Q: The target is a carrier domain-containing protein from an Anaerolineae bacterium.

Target sequence: MPASPLLSLDDFCRLIANELQLDLGAVRPEARFVEDLLVDSIRMVDLLLRLEEMQITFPIEAMWDVKTVEDAYRAYMQGASAGGQAPAEARAG

Starting nanobody, numbered sequentially: QVQLVESGGGSVQAGGSLRLSCAASGRTSNIAIVAWFRQAPGKERENVAVIGIPDGNTYYAESVKGRFTISRDNAKNTVYLQMNSLKPEDTAVYYCAALVRYATGGGGSLFTTYWGQGTQVTVSS

The predicted pose of the binder on its target:
Amino acid sequence: MPASPLLSLDDFCRLIANELQLDLGAVRPEARFVEDLLVDSIRMVDLLLRLEEMQITFPIEAMWDVKTVEDAYRAYMQGASAGGQAPAEARAG
Amino acid sequence: QVQLVESGGGSVQAGGSLRLSCAASGRTSNIAIVAWFRQAPGKERENVAVIGIPDGNTYYAESVKGRFTISRDNAKNTVYLQMNSLKPEDTAVYYCAALVRYATGGGGSLFTTYWGQGTQVTVSS
Repeated sequence: MPASPLLSLDDFCRLIANELQLDLGAVRPEARFVEDLLVDSIRMVDLLLRLEEMQITFPIEAMWDVKTVEDAYRAYMQGASAGGQAPAEARAG
Repeated sequence: QVQLVESGGGSVQAGGSLRLSCAASGRTSNIAIVAWFRQAPGKERENVAVIGIPDGNTYYAESVKGRFTISRDNAKNTVYLQMNSLKPEDTAVYYCAALVRYATGGGGSLFTTYWGQGTQVTVSS
């Protein structure tokens, strides 16, 4: 029964804070990655790759469409709801 | 189904330059992002440069800004990292990574990542 369930917004914020080494109190849904959290595109790519390594599905459009943590969460929910599957070769790697 | 091959690594003295290449083959049309990472012994892998494929926008880690330049040649499916003013702290294995989108049918694209084998860069003082 342990599937990879959809993260709650609170759990998503906690994950973001942990992986980007940010203060949890600062990682609020309305916080902007660049202006408020000082996370640039380099660190956003790092986040995407770390999420992939944790087998958390995330749409790549987040790199250019996401401004706030809540935007990222919506993108996460869209990717998870779509039920997409990685190519078999990519999953092995 | 993307293969990446890095080349151009080697040994140089501090202040020198190297140009790394990341040649992509296979189904390259869905590559959305190419990034260069490096990993020094005993340290976590760190992202040093990123290039977005639709518009060619580039981004750099602060530690390399002004010294490294990422660029691409779409005709050759190759991304380059020009490394100038090299410092001993730049010594690492350098990897290219390609974030390749795949469609989900639901209105967004997920991605998966392909990595090259790595190429050693050694900068001596």

A: Every structure and effect described here is computed, and none comes from a binding measurement.

Q: The first step makes L99R, Y102L and L110Q in the binder's CDR3. What happens?

A: The variant is predicted to bind far more weakly, with no reliable placement on the target. In the parent, Leu99 rests against target Leu49 and Ile60, Tyr102 against Gln85 to Pro87, and Leu110 against Thr57 to Pro59. Replacing the leucines with charged or polar groups plausibly spoils hydrophobic packing, though no substitution is tested alone.

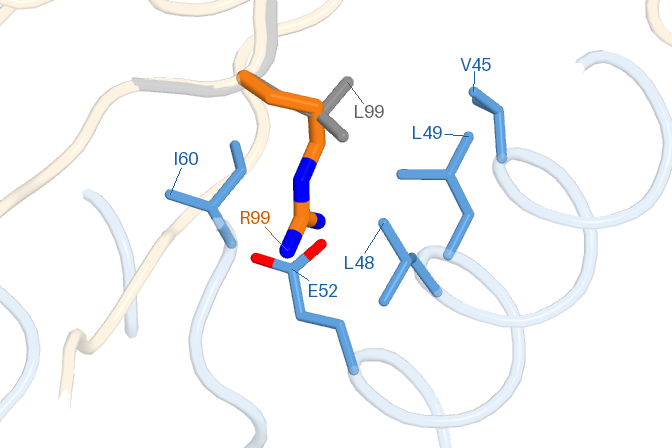
L99R on the parent's pose near target Leu49 and Ile60, with the old side chain gray, the new one orange and target residues blue. Dashes in these pictures mark polar contacts in a single prediction; the text follows the consensus of the predictions, so the two can differ.

Q: What about N30G in CDR1 with S109Y in CDR3?

A: Predicted binding is much weaker, again without a dependable pose. Binder Asn30 has no steady target contact, while Ser109 hydrogen-bonds to target Glu61 and the Ile60 backbone. Tyrosine could disturb those bonds, or glycine could loosen CDR1.

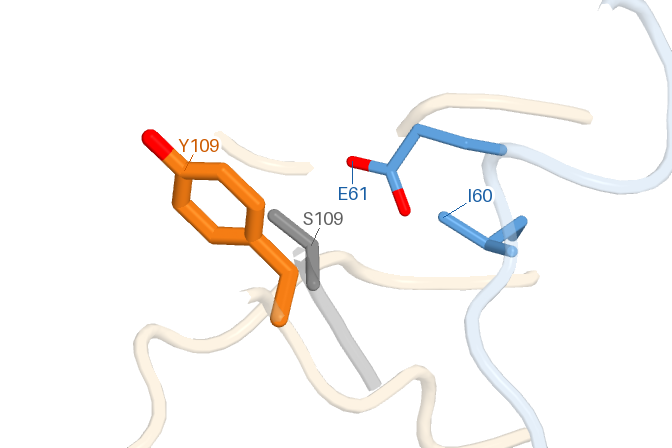
S109Y on the parent's pose, beside target Ile60 and Glu61.

Q: And G52D in CDR2 with Y102L?

A: This design is predicted to bind more tightly and becomes the parent. Asp52 reaches target Trp64, where glycine made no lasting contact. Binder Tyr59 also gains Trp64, and Leu99 gains target Leu48. Leu102 gives up the tyrosine's contacts with the target's tail, which therefore seem dispensable.

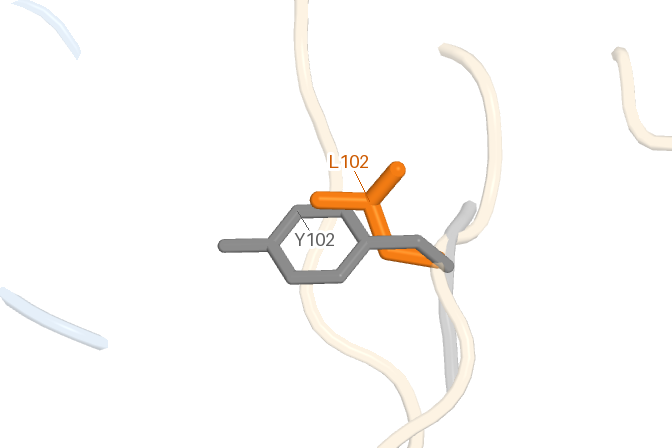
Y102L, with the old binder laid onto the new pose and no target residue close enough to draw.

Q: How do I33L in CDR1 and R101A in CDR3 fare?

A: They are predicted to weaken binding. Binder Ile33 touches target Ile60, Met63 and Trp64, but leucine, branching farther from the backbone, keeps only Met63. Ala101 hardly reaches Ile60, which arginine lay against. The recent gains by binder Tyr59 and Leu99 also disappear.

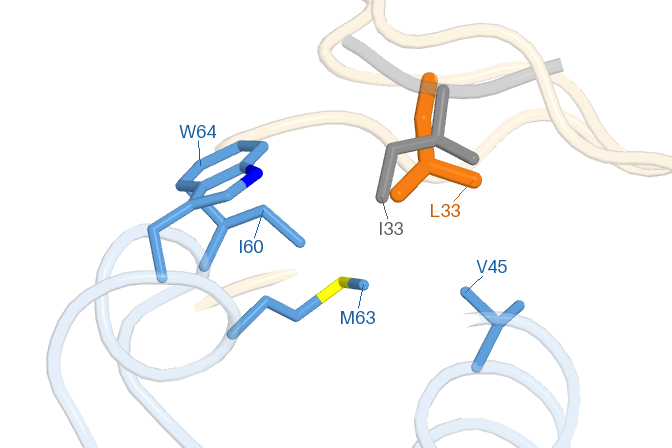
I33L among target Val45, Ile60, Met63 and Trp64.

Q: What follows from V50W and D52M, both in CDR2?

A: The pair is predicted to bind far more weakly, and no credible complex emerges. Binder Val50 fits against Ile42 and Val45 on a target helix, where tryptophan may be too bulky. Methionine also replaces the aspartate beside target Trp64, so the cause is uncertain.

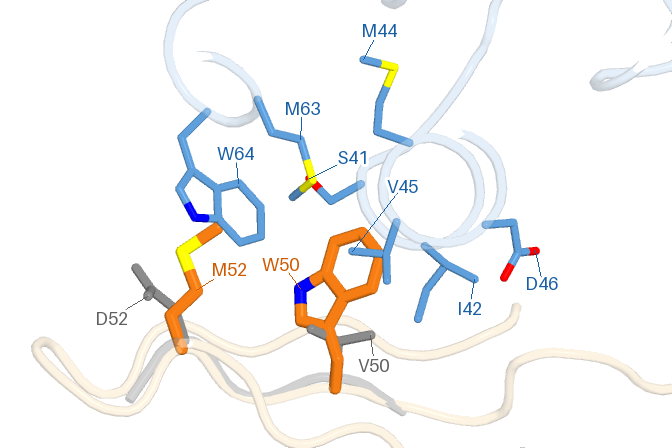
V50W and D52M on the parent's pose, near target Ile42, Val45 and Trp64.

Q: What about D52N with A103P and G108V in CDR3?

A: Tighter binding is predicted, and all three are carried forward. Asn52 stays against target Trp64 and adds a hydrogen bond to it. Val108 supplies a side chain that meets target Pro59 and Gln78, and binder Thr104 settles against target Ala82. Pro103, like alanine, makes no steady contact but might stiffen the loop. Their separate contributions are unknown.

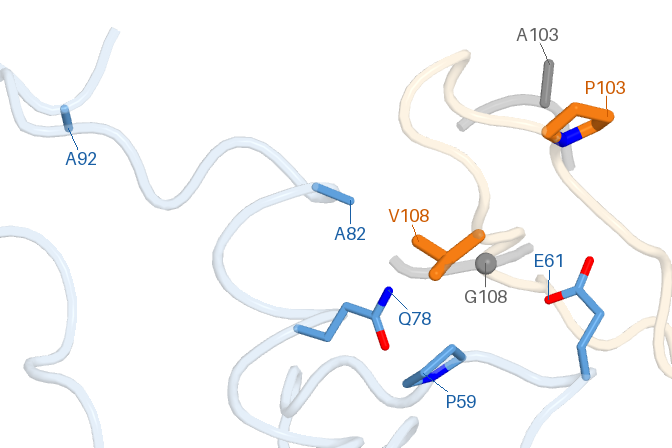
G108V and A103P, with target Pro59, Gln78 and Ala82.

Q: How does Y59K in CDR2 with L110Y compare?

A: It is predicted to bind more weakly than the parent. Lys59 keeps the tyrosine's neighbours, target Ser41, Ile42 and Trp64, but offers them no flat ring. Tyr110 retains target Thr57 and trades Gly79 for Ala86 and Pro87. Binder Glu62 gains a hydrogen bond with target Asp40, while the Asn52 hydrogen bond and Thr104 contact are lost.

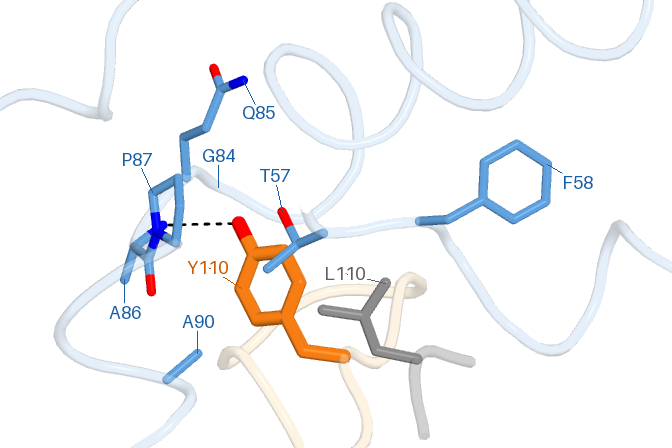
L110Y with target Thr57, Ala86 and Pro87.

Q: What do L110N and F111P do in CDR3?

A: The binder shifts position and is predicted to bind much more weakly. Phe111 normally nestles among target Leu48, Glu52 and Ile60. Pro111 ends up at target Arg43 instead, and Asn110 only grazes Gln21. The salt bridge from binder Arg101 to target Glu61 also breaks. Removing adjacent hydrophobic side chains probably unseats the loop.

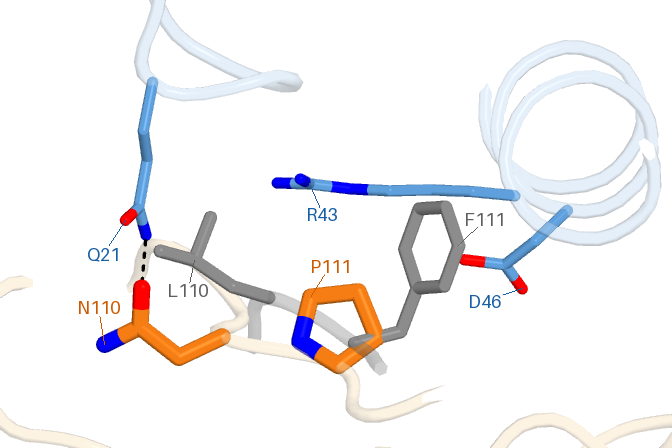
F111P and L110N, with the old binder laid onto the new pose, near target Gln21, Arg43 and Asp46.

Q: And N52D with F111K?

A: Far weaker binding is predicted here too, with a displaced pose. Lys111 merely brushes target Glu52 and Thr57, Asp52 loses target Trp64, and binder Ser109 loses hydrogen bonds to Ile60 and Glu61. Aspartate served at binder position 52 earlier, so the likelier culprit is lysine, whose charge suits a largely hydrophobic site poorly.

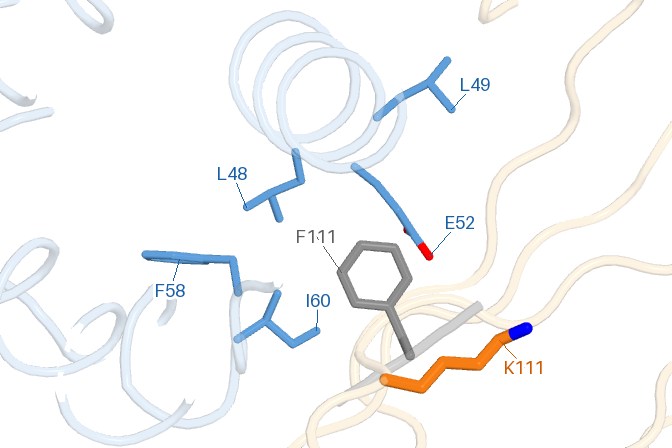
F111K near target Leu48, Glu52 and Ile60.

Q: What comes of Y59F and L99F?

A: Predicted binding is about the same, and the parent stays. Phe59 keeps target Ser41, Ile42 and Trp64, suggesting that the tyrosine hydroxyl matters little. Phe99 holds target Leu48 and Leu49 and exchanges Ile60 for Val45, staying on hydrophobic surface. Binder Arg101 loses its salt bridge.

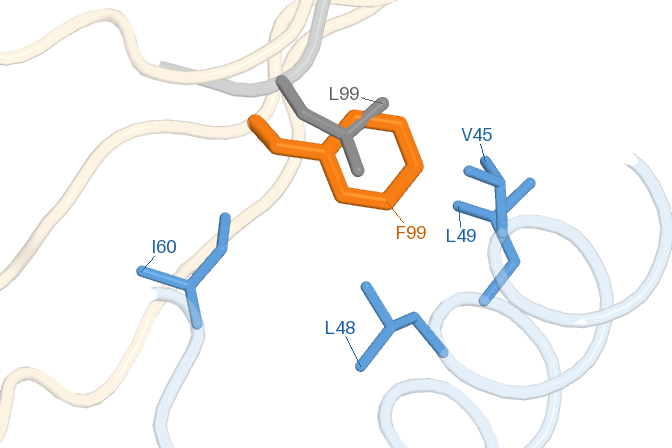
L99F among target Val45, Leu48, Leu49 and Ile60.

Q: How about R101N, T104R and L110F, all in CDR3?

A: This combination is predicted to bind more weakly. Asn101 replaces the salt bridge to target Glu61 with a hydrogen bond and touches Ile60. Arg104 skims the target's tail, whereas threonine rested on Ala82, and Phe110 leaves Gly79 for Ala86, Pro87 and Ala90. Binder Arg27 gains a salt bridge to target Glu89, but Asn52 and Ser109 lose hydrogen bonds. Contacts with the probably flexible tail seem poor compensation.

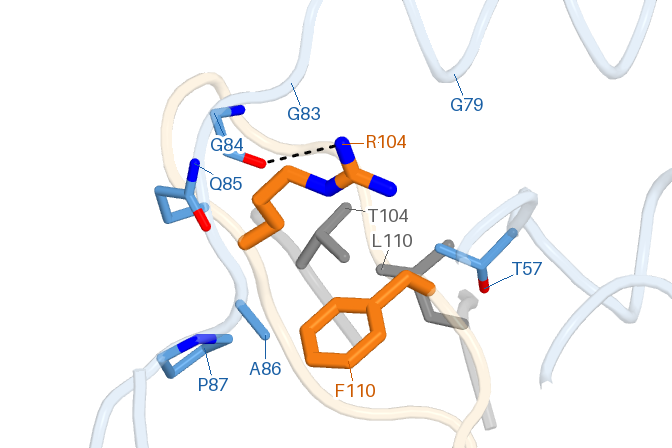
L110F and T104R near target Thr57, Gly79, Ala86 and Pro87.

Q: What happens with I33K, V50Y and S109A, one in each CDR?

A: The design is predicted to bind far more weakly and finds no convincing pose. Lysine brings charge to where binder Ile33 meets target Ile60 and Trp64. Tyrosine may crowd target Ile42 and Val45, and alanine lacks the hydroxyl that serine offers Glu61. Any of these could contribute.

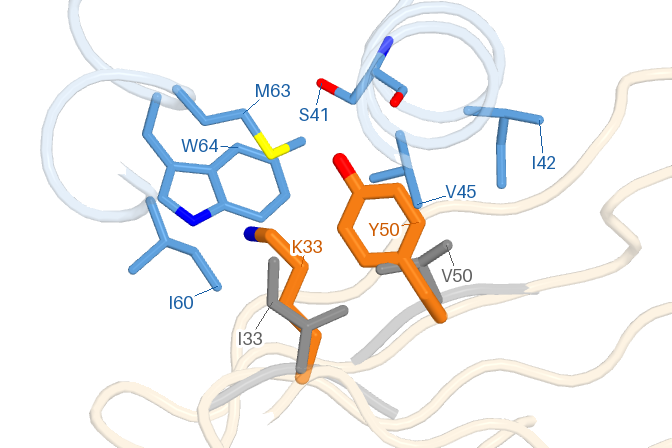
I33K and V50Y on the parent's pose, near target Ile42, Val45, Ile60 and Trp64.

Q: And S109G with F111G?

A: Predicted binding again becomes much weaker, with no trustworthy pose. Glycines remove both the serine hydroxyl near target Glu61 and the ring between Leu48, Glu52 and Ile60. They probably also loosen the backbone that pairs with Ile60.

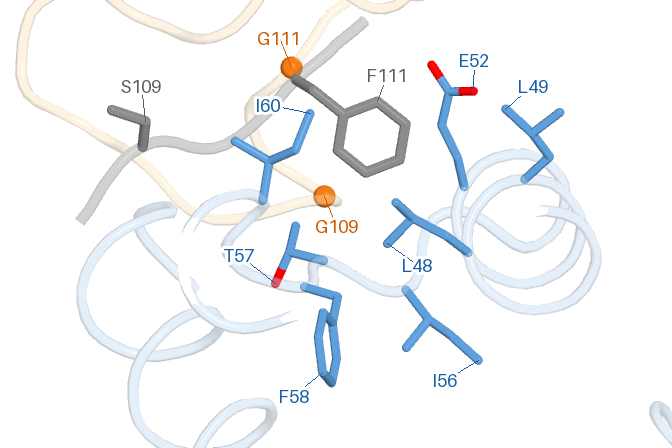
F111G and S109G on the parent's pose, near target Leu48, Glu52 and Ile60.

Q: What does combining I33L with F111K give?

A: It gives a design predicted to bind far more weakly. Lys111 loses target Leu48 and Ile60 and scarcely meets Glu52, despite their opposite charges. Leu33 keeps target Trp64 but swaps Ile60 for Val45. Both lysine variants fare badly, supporting a need for hydrophobic bulk at binder position 111.

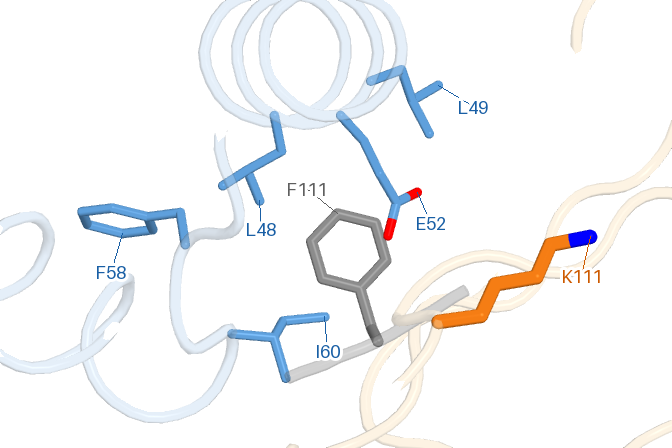
F111K beside target Leu48, Glu52 and Ile60.

Q: How does A32W in CDR1 with S109Y fare?

A: Weaker binding is predicted. Trp32 leans on target Ile60, which alanine hardly reached. Tyr109 keeps backbone hydrogen bonds to Ile60 and Glu61 and lies against both, giving up serine's side-chain bond. Binder Thr104 loses target Ala82 and Leu110 trades Gly79 for Phe58, while Thr112 gains a hydrogen bond to Glu52. These mixed changes do not clearly explain the result.

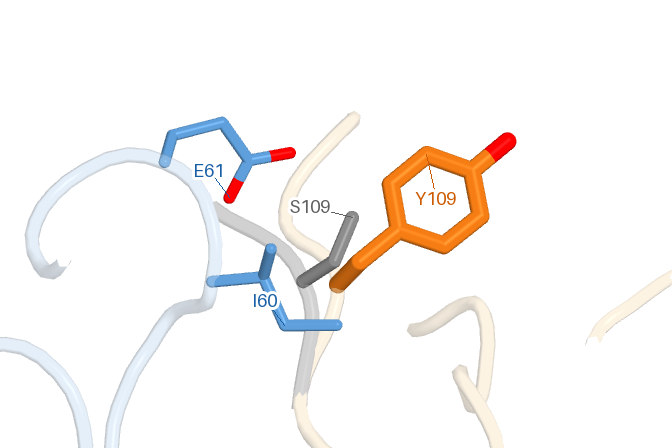
S109Y with target Ile60 and Glu61.

Q: What about L110W and F111M?

A: The pair is predicted to bind more weakly. Met111 preserves the contacts with target Leu48, Glu52 and Ile60, which may explain why the decline is milder than with lysine. Trp110 keeps target Thr57 but leaves Gly79 for Gly84 to Pro87, and binder Ser109 loses its backbone bond to Ile60. Every aromatic tried at binder position 110 reaches for the tail, always in a variant predicted to be weaker.

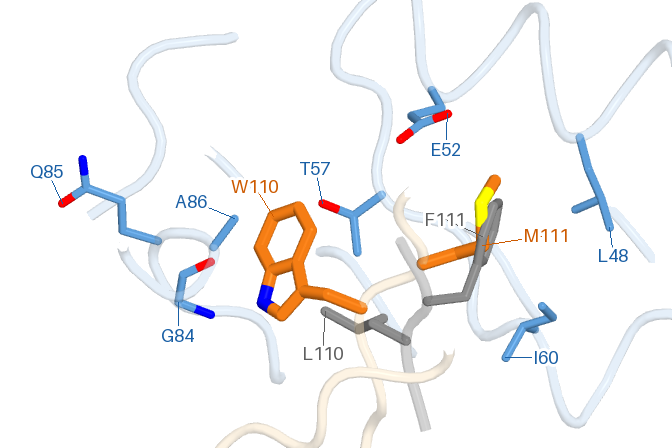
L110W and F111M with target Leu48, Thr57, Ile60 and Ala86.

Q: And G106S with S109Y, both in CDR3?

A: This variant is predicted to bind more tightly and becomes the parent. Tyr109 keeps the backbone bond to target Ile60 and rests against Glu61 in place of serine's hydrogen bonds to it. Ser106 lightly touches target Ala82, where glycine had no steady contact. Binder Val108 also gains Ala82, and Thr112 hydrogen-bonds to target Glu52. The earlier S109Y setbacks may therefore reflect the accompanying substitutions, though tyrosine alone cannot be credited here.

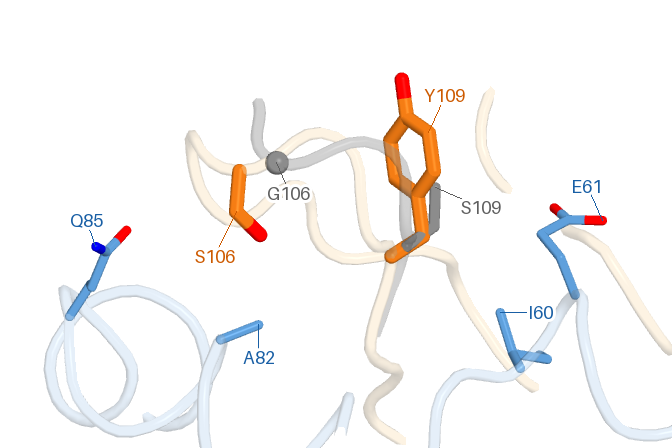
S109Y and G106S with target Ile60, Glu61 and Ala82.

Q: What do I33L and L102M do?

A: They are predicted to make the design bind more weakly. Neither leucine nor methionine at binder position 102 steadily contacts the target. Leu33 keeps target Trp64 and gains Val45 and Met63 but loses Ile60, as in every I33L variant, which points to that loss as the likelier cause.

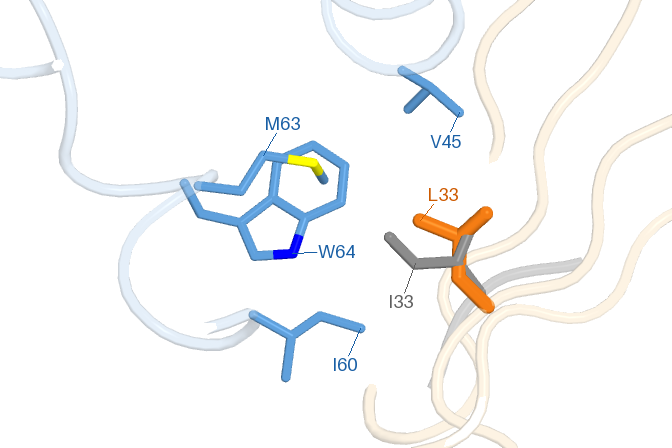
I33L beside target Val45, Ile60, Met63 and Trp64.

Q: Which design is best overall?

A: The one from the G106S and S109Y step. It carries G52N, Y102L, A103P, G106S, G108V and S109Y, has a confidently modelled interface, and is predicted to bind far more tightly than the starting nanobody.

Final sequence: QVQLVESGGGSVQAGGSLRLSCAASGRTSNIAIVAWFRQAPGKERENVAVINIPDGNTYYAESVKGRFTISRDNAKNTVYLQMNSLKPEDTAVYYCAALVRLPTGSGVYLFTTYWGQGTQVTVSS

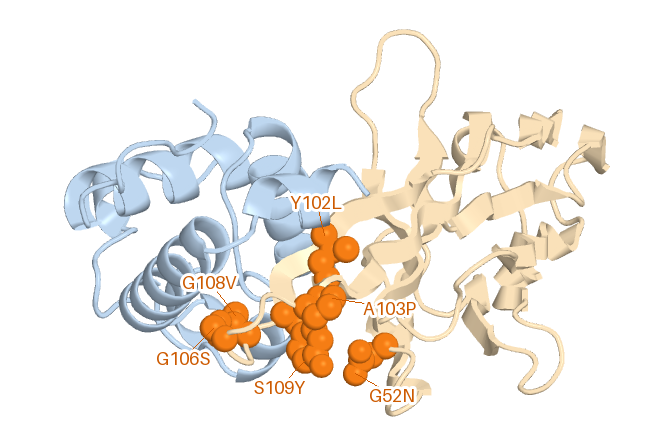
The final complex, with the target pale blue, the binder pale orange and side chains that differ from the start as orange spheres.

Q: What does this target want from a binder?

A: The predictions favor hydrophobic coverage of target Ile42, Val45, Leu48, Leu49, Ile60 and Trp64. On the binder, that means phenylalanine at 111, isoleucine at 33, compact valine at 50, an aromatic ring at 59, and leucine or phenylalanine at 99. Framework Phe37 and Trp115, never varied, also cover target Leu49.

Around this core, the favored design has Asn52 hydrogen-bonding to target Trp64, the Tyr109 backbone pairing with Ile60, Val108 against Pro59 and Ala82, and Leu110 against Thr57 and Gly79. Binder Thr112 and Thr113 hydrogen-bond to target Glu52, while Arg45 and Arg101 form salt bridges with target Glu53 and Glu61.

Since substitutions always come in groups, the cautions are inferences. The predictions disfavor charge at binder positions 33, 99 and 111, glycine or proline at 111, leucine at 33, large rings at 50 and 110, and trading contacts on the target's folded body for contacts with its tail.